Student: The target is the Tfx family DNA-binding protein from Candidatus Sysuiplasma superficiale.

Target sequence: MTNSEKRRAHDSRRSRSILTERQIEILMMRKEGCTQKEIADRLDISRQDVSILERRALRNLSAAADAISAAARAGVACTFKLSSGTHILDAAKKVIEEADRMQIRLKSSAIGVTSMIRAAASNAIAGGVLQKEIAVTILPDGRVTMYQSEKANLNDSPEG

Starting minibinder: ELSLEELFEKLSEEKRKEVEKQFKKAWKEFKKKVKEAKKKGKSELYIELLIEEFLYEMLRVLEKIQGIKSSSDFKRYFENRKELKKMMIKWAKE

All structures and binding outcomes here are computed, not measured.

What is the expected effect of changing the binder's tyrosine 46 to phenylalanine and tyrosine 56 to glutamate?

Tutor: Binding is expected to diminish. Helix 3 loses a hydroxyl and trades a ring for an acid, but neither design docks convincingly, so contacts cannot explain why. The starting design remains the current lead.

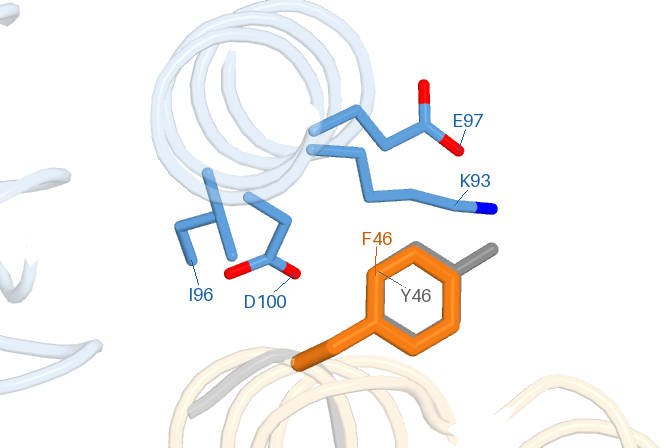
Tyrosine 46 to phenylalanine beside target Lys93, Ile96 and Glu97, with old side chains gray, new ones orange and target residues blue. Each close-up shows one of several predicted models, with close polar atoms joined by dashes; some don't hold up in repeat predictions, and the text doesn't count them.

Student: Do leucine 49 to alanine, phenylalanine 74 to isoleucine and arginine 81 to tryptophan bring stronger binding?

Tutor: Yes, stronger binding is predicted, and this variant becomes the current lead. It now docks, with Ala49 on helix 3 grazing target Lys93, Ile96 and Ala110. Ile74 and Trp81 on helix 4 make no lasting contact. The smaller alanine may let helix 3 settle closer.

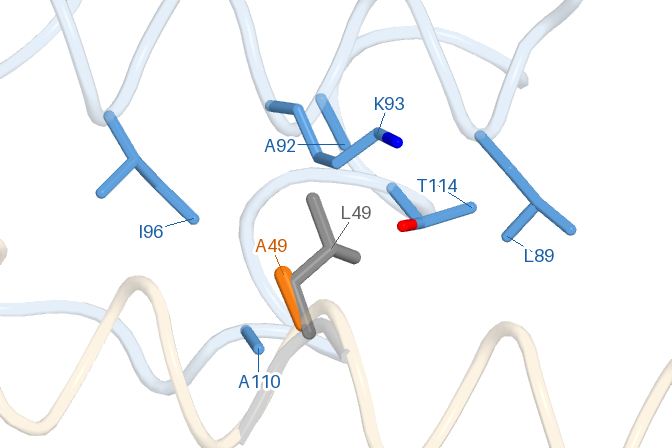
Leucine 49 to alanine near target Lys93, Ile96 and Ala110.

Student: Which way would binding move with lysine 42 to arginine, tyrosine 46 to phenylalanine, glutamate 53 to valine and tyrosine 56 to leucine?

Tutor: Most likely downward, and the modelled placement becomes unreliable. In the current lead, loop residue Lys42 forms a salt bridge with target Glu97, and Glu53 with target Lys93. Tyr46 rests against the target's Lys93, Ile96 and Glu97, and Tyr56 against its His87 and Leu89. Losing a charge pair and a ring could both matter.

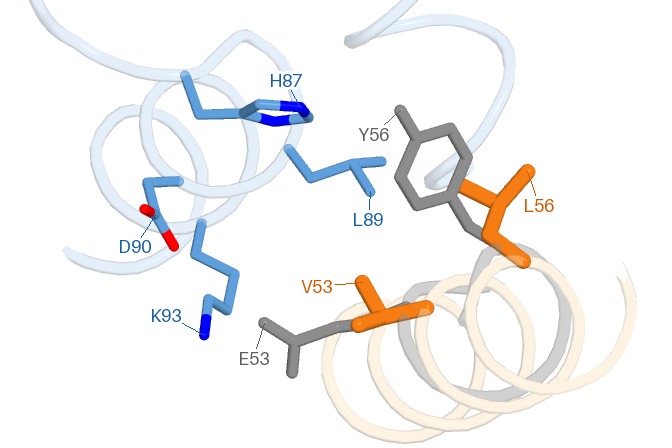
Tyrosine 56 to leucine and glutamate 53 to valine, overlaid on the earlier pose near target His87, Leu89 and Lys93.

Student: Does the binder attach better after phenylalanine 23 to methionine, lysine 39 to alanine, leucine 45 to alanine and aspartate 73 to valine?

Tutor: No, it is predicted to attach far less well, with no dependable docking. Of these, only Leu45 on helix 3 had consistent contacts, nestling among target Ile96, Leu106, Ser109 and Ala110. Alanine probably underfills that largely nonpolar patch.

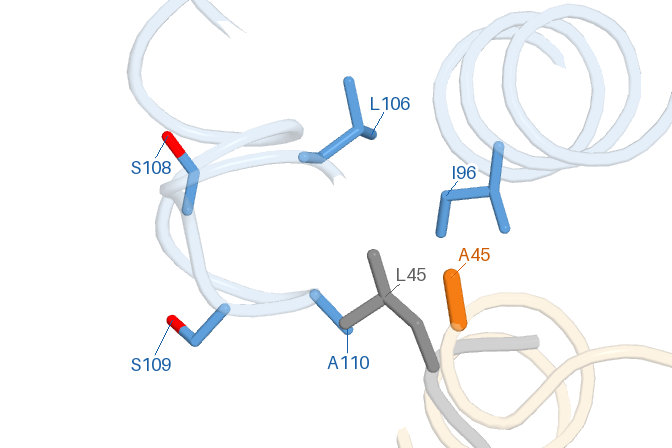
Leucine 45 to alanine, overlaid on the earlier pose near target Ile96, Leu106 and Ala110.

Student: Do serine 43 to aspartate and leucine 50 to lysine weaken or strengthen the grip?

Tutor: They greatly weaken the predicted grip, leaving the placement uncertain. Loop residue Ser43 hydrogen-bonded to target Asp100, and Leu50 brushed target Lys93. Each substitution puts like charges together, so repulsion is plausible.

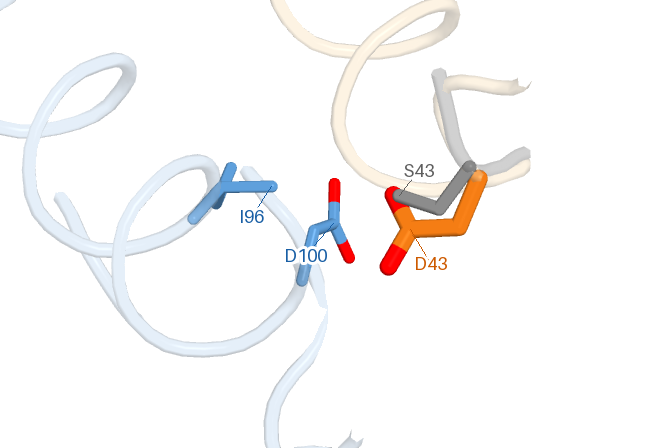
Serine 43 to aspartate, overlaid on the earlier pose near target Ile96 and Asp100.

Student: What should I expect from glutamine 22 to lysine, glutamate 52 to aspartate, tyrosine 77 to phenylalanine and phenylalanine 78 to leucine?

Tutor: Enhanced binding is expected, making this the current lead. Leu78 on helix 4 meets target Ile111, which phenylalanine did not reliably reach. Glu52 leaned on Ile111, whereas the shorter Asp52 only skims it, along with target Leu89 and Ala110. Positions 22 and 77 show no stable contact. The new nonpolar pairing may explain the gain.

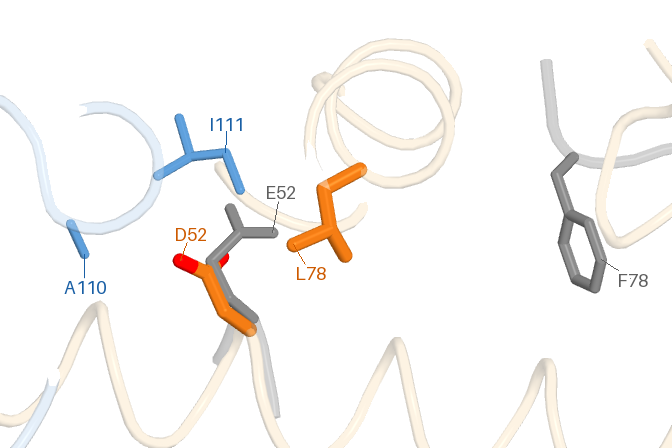
Glutamate 52 to aspartate and phenylalanine 78 to leucine near target Ala110 and Ile111.

Student: Is binding stronger with lysine 69 to glycine and serine 71 to lysine?

Tutor: No, predicted binding weakens, so both are dropped. Neither loop position holds the target before or after. Elsewhere, Glu53 gains contact with target Leu89 while Leu78 leaves target Ile111, suggesting that the loop influences how helix 4 sits.

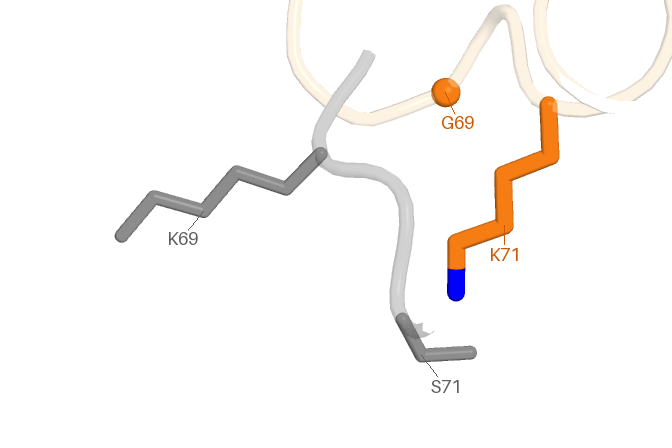
Lysine 69 to glycine and serine 71 to lysine, with the old binder overlaid on the new pose.

Student: Where would leucine 45 to histidine, isoleucine 74 to threonine, lysine 75 to glutamine and glutamate 79 to tryptophan take binding?

Tutor: Sharply downward in the prediction, with no trustworthy placement. Ile74 lay against target Thr114 and Lys75 against target Ile111, while Glu79 had no regular partner. Histidine brings a polar ring to Leu45's greasy patch, and threonine makes position 74 more polar too, so both may fit poorly.

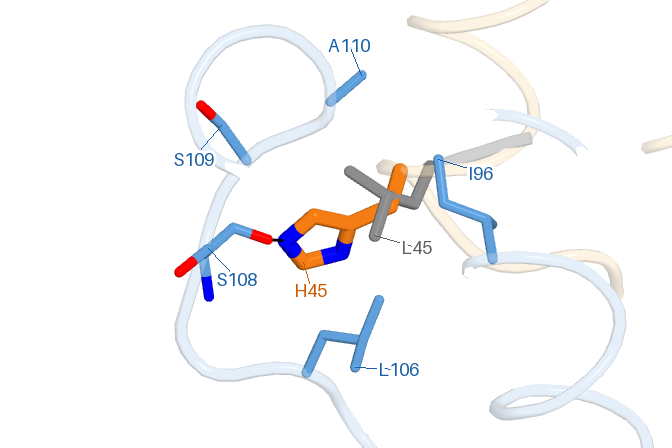
Leucine 45 to histidine near target Ile96, Leu106 and Ala110.

Student: Is attachment better after tyrosine 46 to asparagine and alanine 49 to valine?

Tutor: No, modelled attachment is far poorer, and docking becomes doubtful. Asparagine probably cannot replace the ring's broad contact with target Lys93, Ile96 and Glu97. Branched valine may also crowd the spot where alanine lightly met the target.

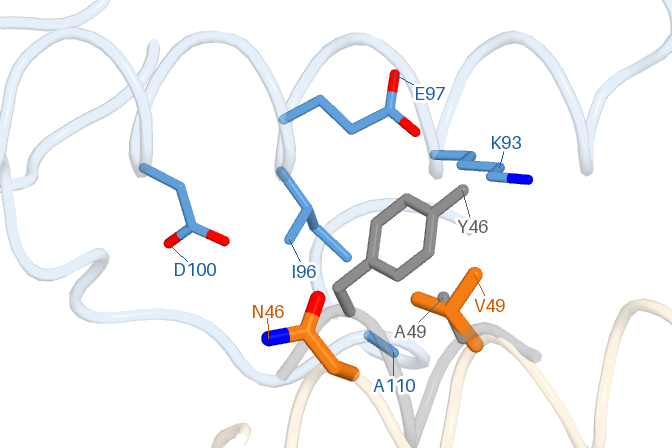
Tyrosine 46 to asparagine and alanine 49 to valine near target Lys93, Ile96, Glu97 and Ala110.

Student: How do glutamate 1 to serine and serine 72 to glycine affect the grip?

Tutor: They greatly strengthen the predicted grip, and this becomes the current lead. Position 1 stays clear of the target, while Gly72 newly brushes the target's loop residues Gly127 and Gly128. Asp52 closes against target Ile111, Tyr56 hydrogen-bonds to target His87, and Ile74 reaches target Ile88, although Glu48 stops pressing on target Ala110. Glycine's flexibility may let the binder seat better, but its effect is not isolated.

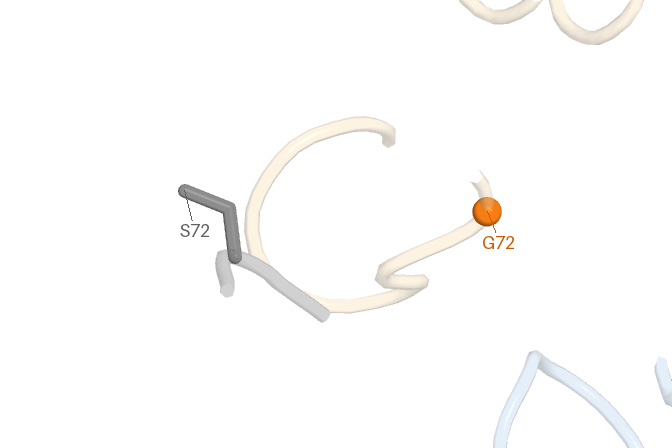
Serine 72 to glycine, with the old binder overlaid on the new pose.

Student: What is expected of leucine 45 to lysine, alanine 49 to valine, glycine 72 to leucine and phenylalanine 77 to tyrosine?

Tutor: Greatly diminished binding is expected, without a credible placement. Lysine puts a charge where Leu45 met target Ile96 and Leu106, probably at a cost. Positions 49 and 72 gain bulk, and Phe77, by now resting on target Ile111, gains a hydroxyl.

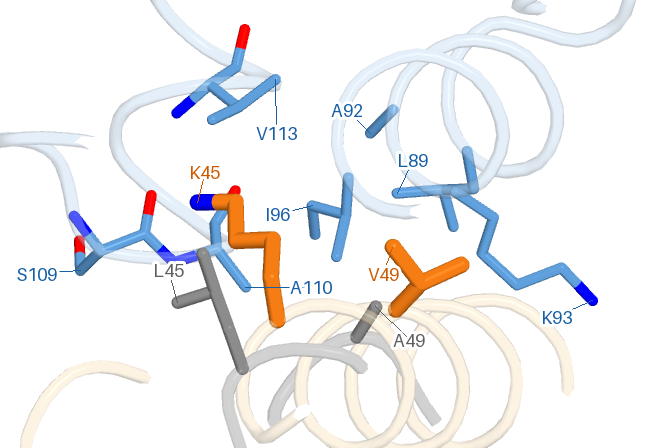
Leucine 45 to lysine and alanine 49 to valine, overlaid on the earlier pose near target Lys93, Ile96 and Ala110.

Student: Do leucine 45 to glutamate, glutamate 48 to lysine and aspartate 52 to serine yield stronger binding?

Tutor: No, predicted binding weakens greatly, and the docking is unresolved. Glu48 and Asp52 hydrogen-bonded to the target backbone at Ala110 and Ile111, respectively. Lysine cannot accept such a bond, and serine may fall short. Glutamate probably suits the nonpolar patch at position 45 no better than lysine.

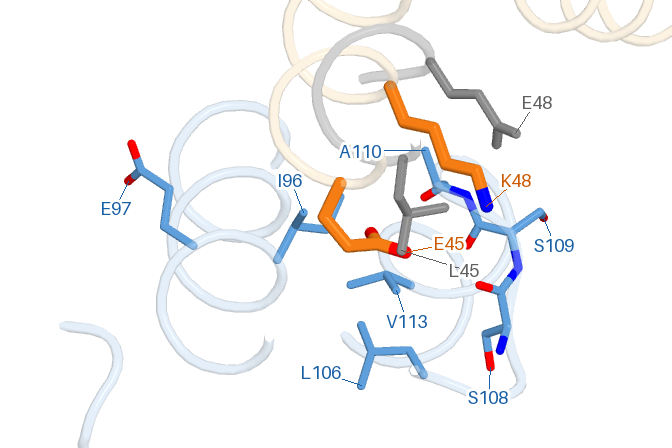
Leucine 45 to glutamate and glutamate 48 to lysine, overlaid on the earlier pose near target Ile96, Leu106 and Ala110.

Student: Suppose the current lead acquires alanine 49 to lysine, aspartate 52 to glutamate, lysine 75 to arginine and leucine 78 to isoleucine.

Tutor: Predicted binding falls steeply, with no settled placement. Lysine may overfill position 49, beside target Lys93. The longer glutamate could misplace Asp52's backbone bond, and isoleucine reshapes Leu78's contact with target Ile111 and Arg118. Lys75 no longer had a consistent partner.

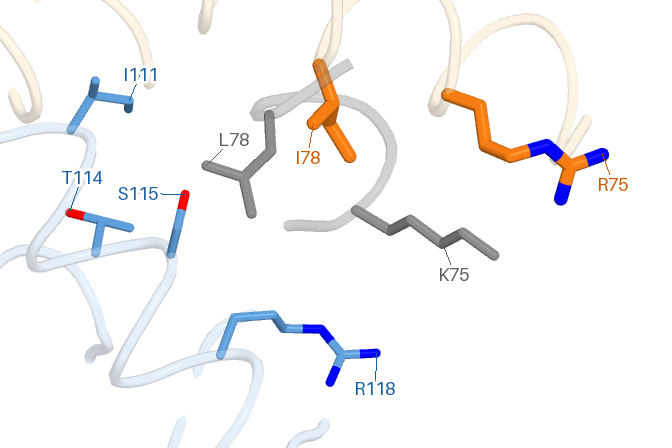
Leucine 78 to isoleucine and lysine 75 to arginine, overlaid on the earlier pose near target Ile111 and Arg118.

Student: Does it attach better with tyrosine 46 to leucine, leucine 50 to valine, aspartate 52 to asparagine and glutamate 53 to lysine?

Tutor: No, far less well in the prediction, and its position is unclear. Helix 3 loses Tyr46's ring and Asp52's charge, and Leu50 shrinks. Lysine replaces Glu53's salt bridge to target Lys93 with possible repulsion. Any of these could contribute.

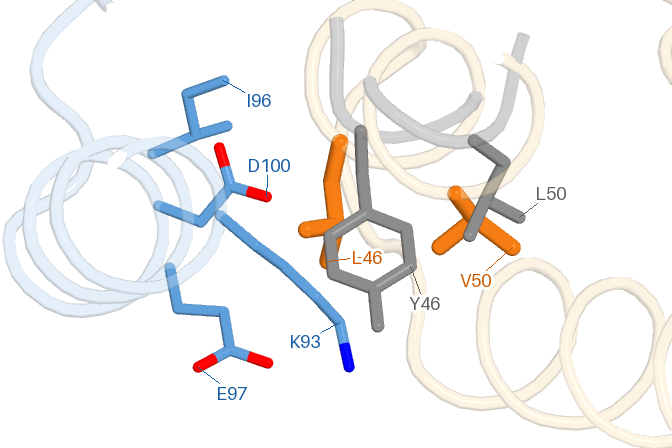
Tyrosine 46 to leucine and leucine 50 to valine near target Lys93, Ile96 and Glu97.

Student: Would leucine 50 to glutamate and glutamate 53 to arginine tighten or loosen the grip?

Tutor: They loosen the modelled grip greatly. Glu50 takes over the salt bridge to target Lys93, and Arg53 pairs with target Asp90, whose like charge lay close to Glu53. Yet Asp52 loses its hold on target Ile111, and Tyr56 its hydrogen bond to target His87. The new charge pairs apparently cannot compensate.

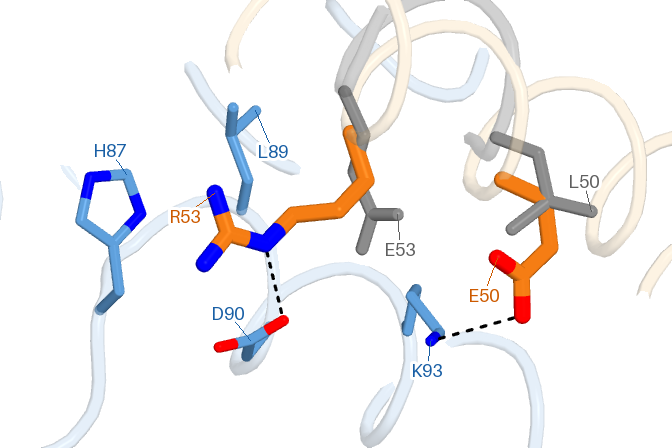
Glutamate 53 to arginine and leucine 50 to glutamate near target Leu89, Asp90 and Lys93.

Student: What is the expected effect of aspartate 52 to asparagine and glycine 72 to leucine?

Tutor: Binding is expected to diminish greatly. Asn52 only grazes target Ile111, without the backbone bond, and Leu72 loses glycine's light touch on the target loop. Tyr56's hydrogen bond goes too, as do Ile74's contacts with target Ile88 and Arg118. A neutral amide may anchor less well, or leucine may reshape the binder's loop.

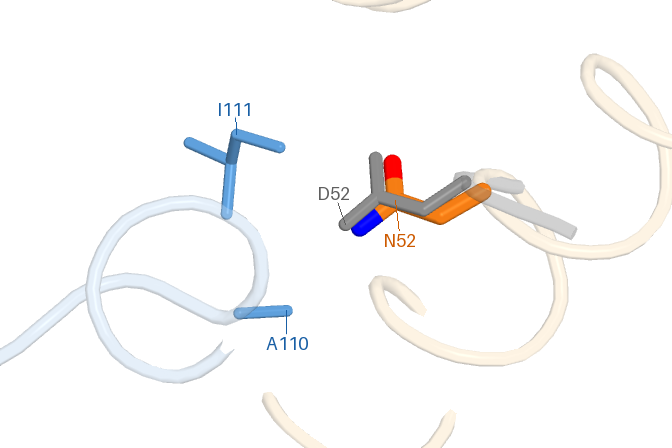
Aspartate 52 to asparagine near target Ala110 and Ile111.

Student: Does stronger binding result from leucine 50 to asparagine, glutamate 53 to methionine and phenylalanine 77 to isoleucine?

Tutor: No, predicted binding is far weaker. Asn50 gains a hydrogen bond to target Lys93, but Met53, lying against target Leu89 and Asp90, cannot keep the salt bridge. Ile77 loses target Ile111, and the backbone bonds from Glu48 and Asp52 disappear. Those losses probably outweigh the gain.

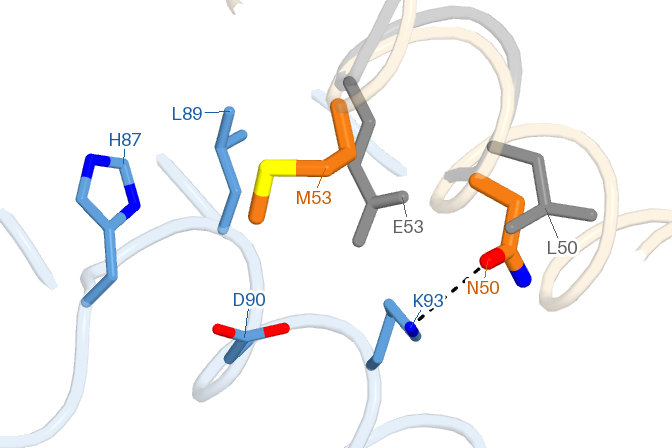
Glutamate 53 to methionine and leucine 50 to asparagine near target Leu89, Asp90 and Lys93.

Student: And which way would glutamate 53 to alanine and phenylalanine 77 to tryptophan move binding?

Tutor: Most likely far downward, according to the prediction. Ala53 merely skims target Leu89 and forfeits the salt bridge. Trp77, perhaps too bulky, loses target Ile111. Asp52, Tyr56 and Ile74 also shed contacts.

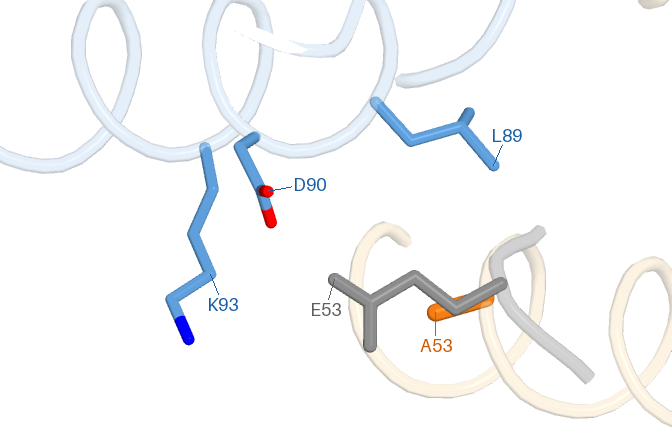
Glutamate 53 to alanine near target Leu89, Asp90 and Lys93.

Student: Which design is best overall?

Tutor: The variant that introduced Ser1 and Gly72, which also carries Lys22, Ala49, Asp52, Ile74, Phe77, Leu78 and Trp81. It is predicted to bind far better than the start, with a confidently modelled interface.

Final sequence: SLSLEELFEKLSEEKRKEVEKKFKKAWKEFKKKVKEAKKKGKSELYIEALIDEFLYEMLRVLEKIQGIKSSGDIKRFLENWKELKKMMIKWAKE

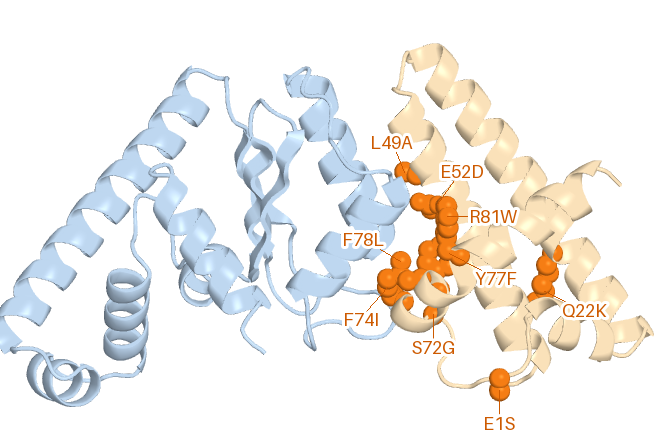
The final complex, with the target pale blue, the binder pale orange and side chains that differ from the start as orange spheres.

Student: What does this target want from a binder?

Tutor: Substitutions always came in groups, so individual roles are inferred. On helix 3, the predictions favor nonpolar Leu45 against target Ile96 and Leu106, aromatic Tyr46 along target Lys93 and Glu97, and small Ala49. They favor acidic Glu48 and Asp52 bonding to the target backbone, Glu53 pairing with target Lys93, and Tyr56 meeting target His87 and Leu89.

In the binder's loops, Lys42 and Ser43 complement target Glu97 and Asp100, and glycine is preferred at 72. Helix 4 supplies hydrophobic cover, with Phe77, Leu78 and Trp81 around target Ile111, and Ile74 against target Ile88 and Arg118.

The predictions argue against small, polar or charged residues at 45, an acid at 43, bulk at 49 or 72, and replacing Tyr46, Leu50, Asp52, Glu53 or Phe77. They also disfavor new charge pairs that come at the expense of the surrounding hydrogen bonds and packing.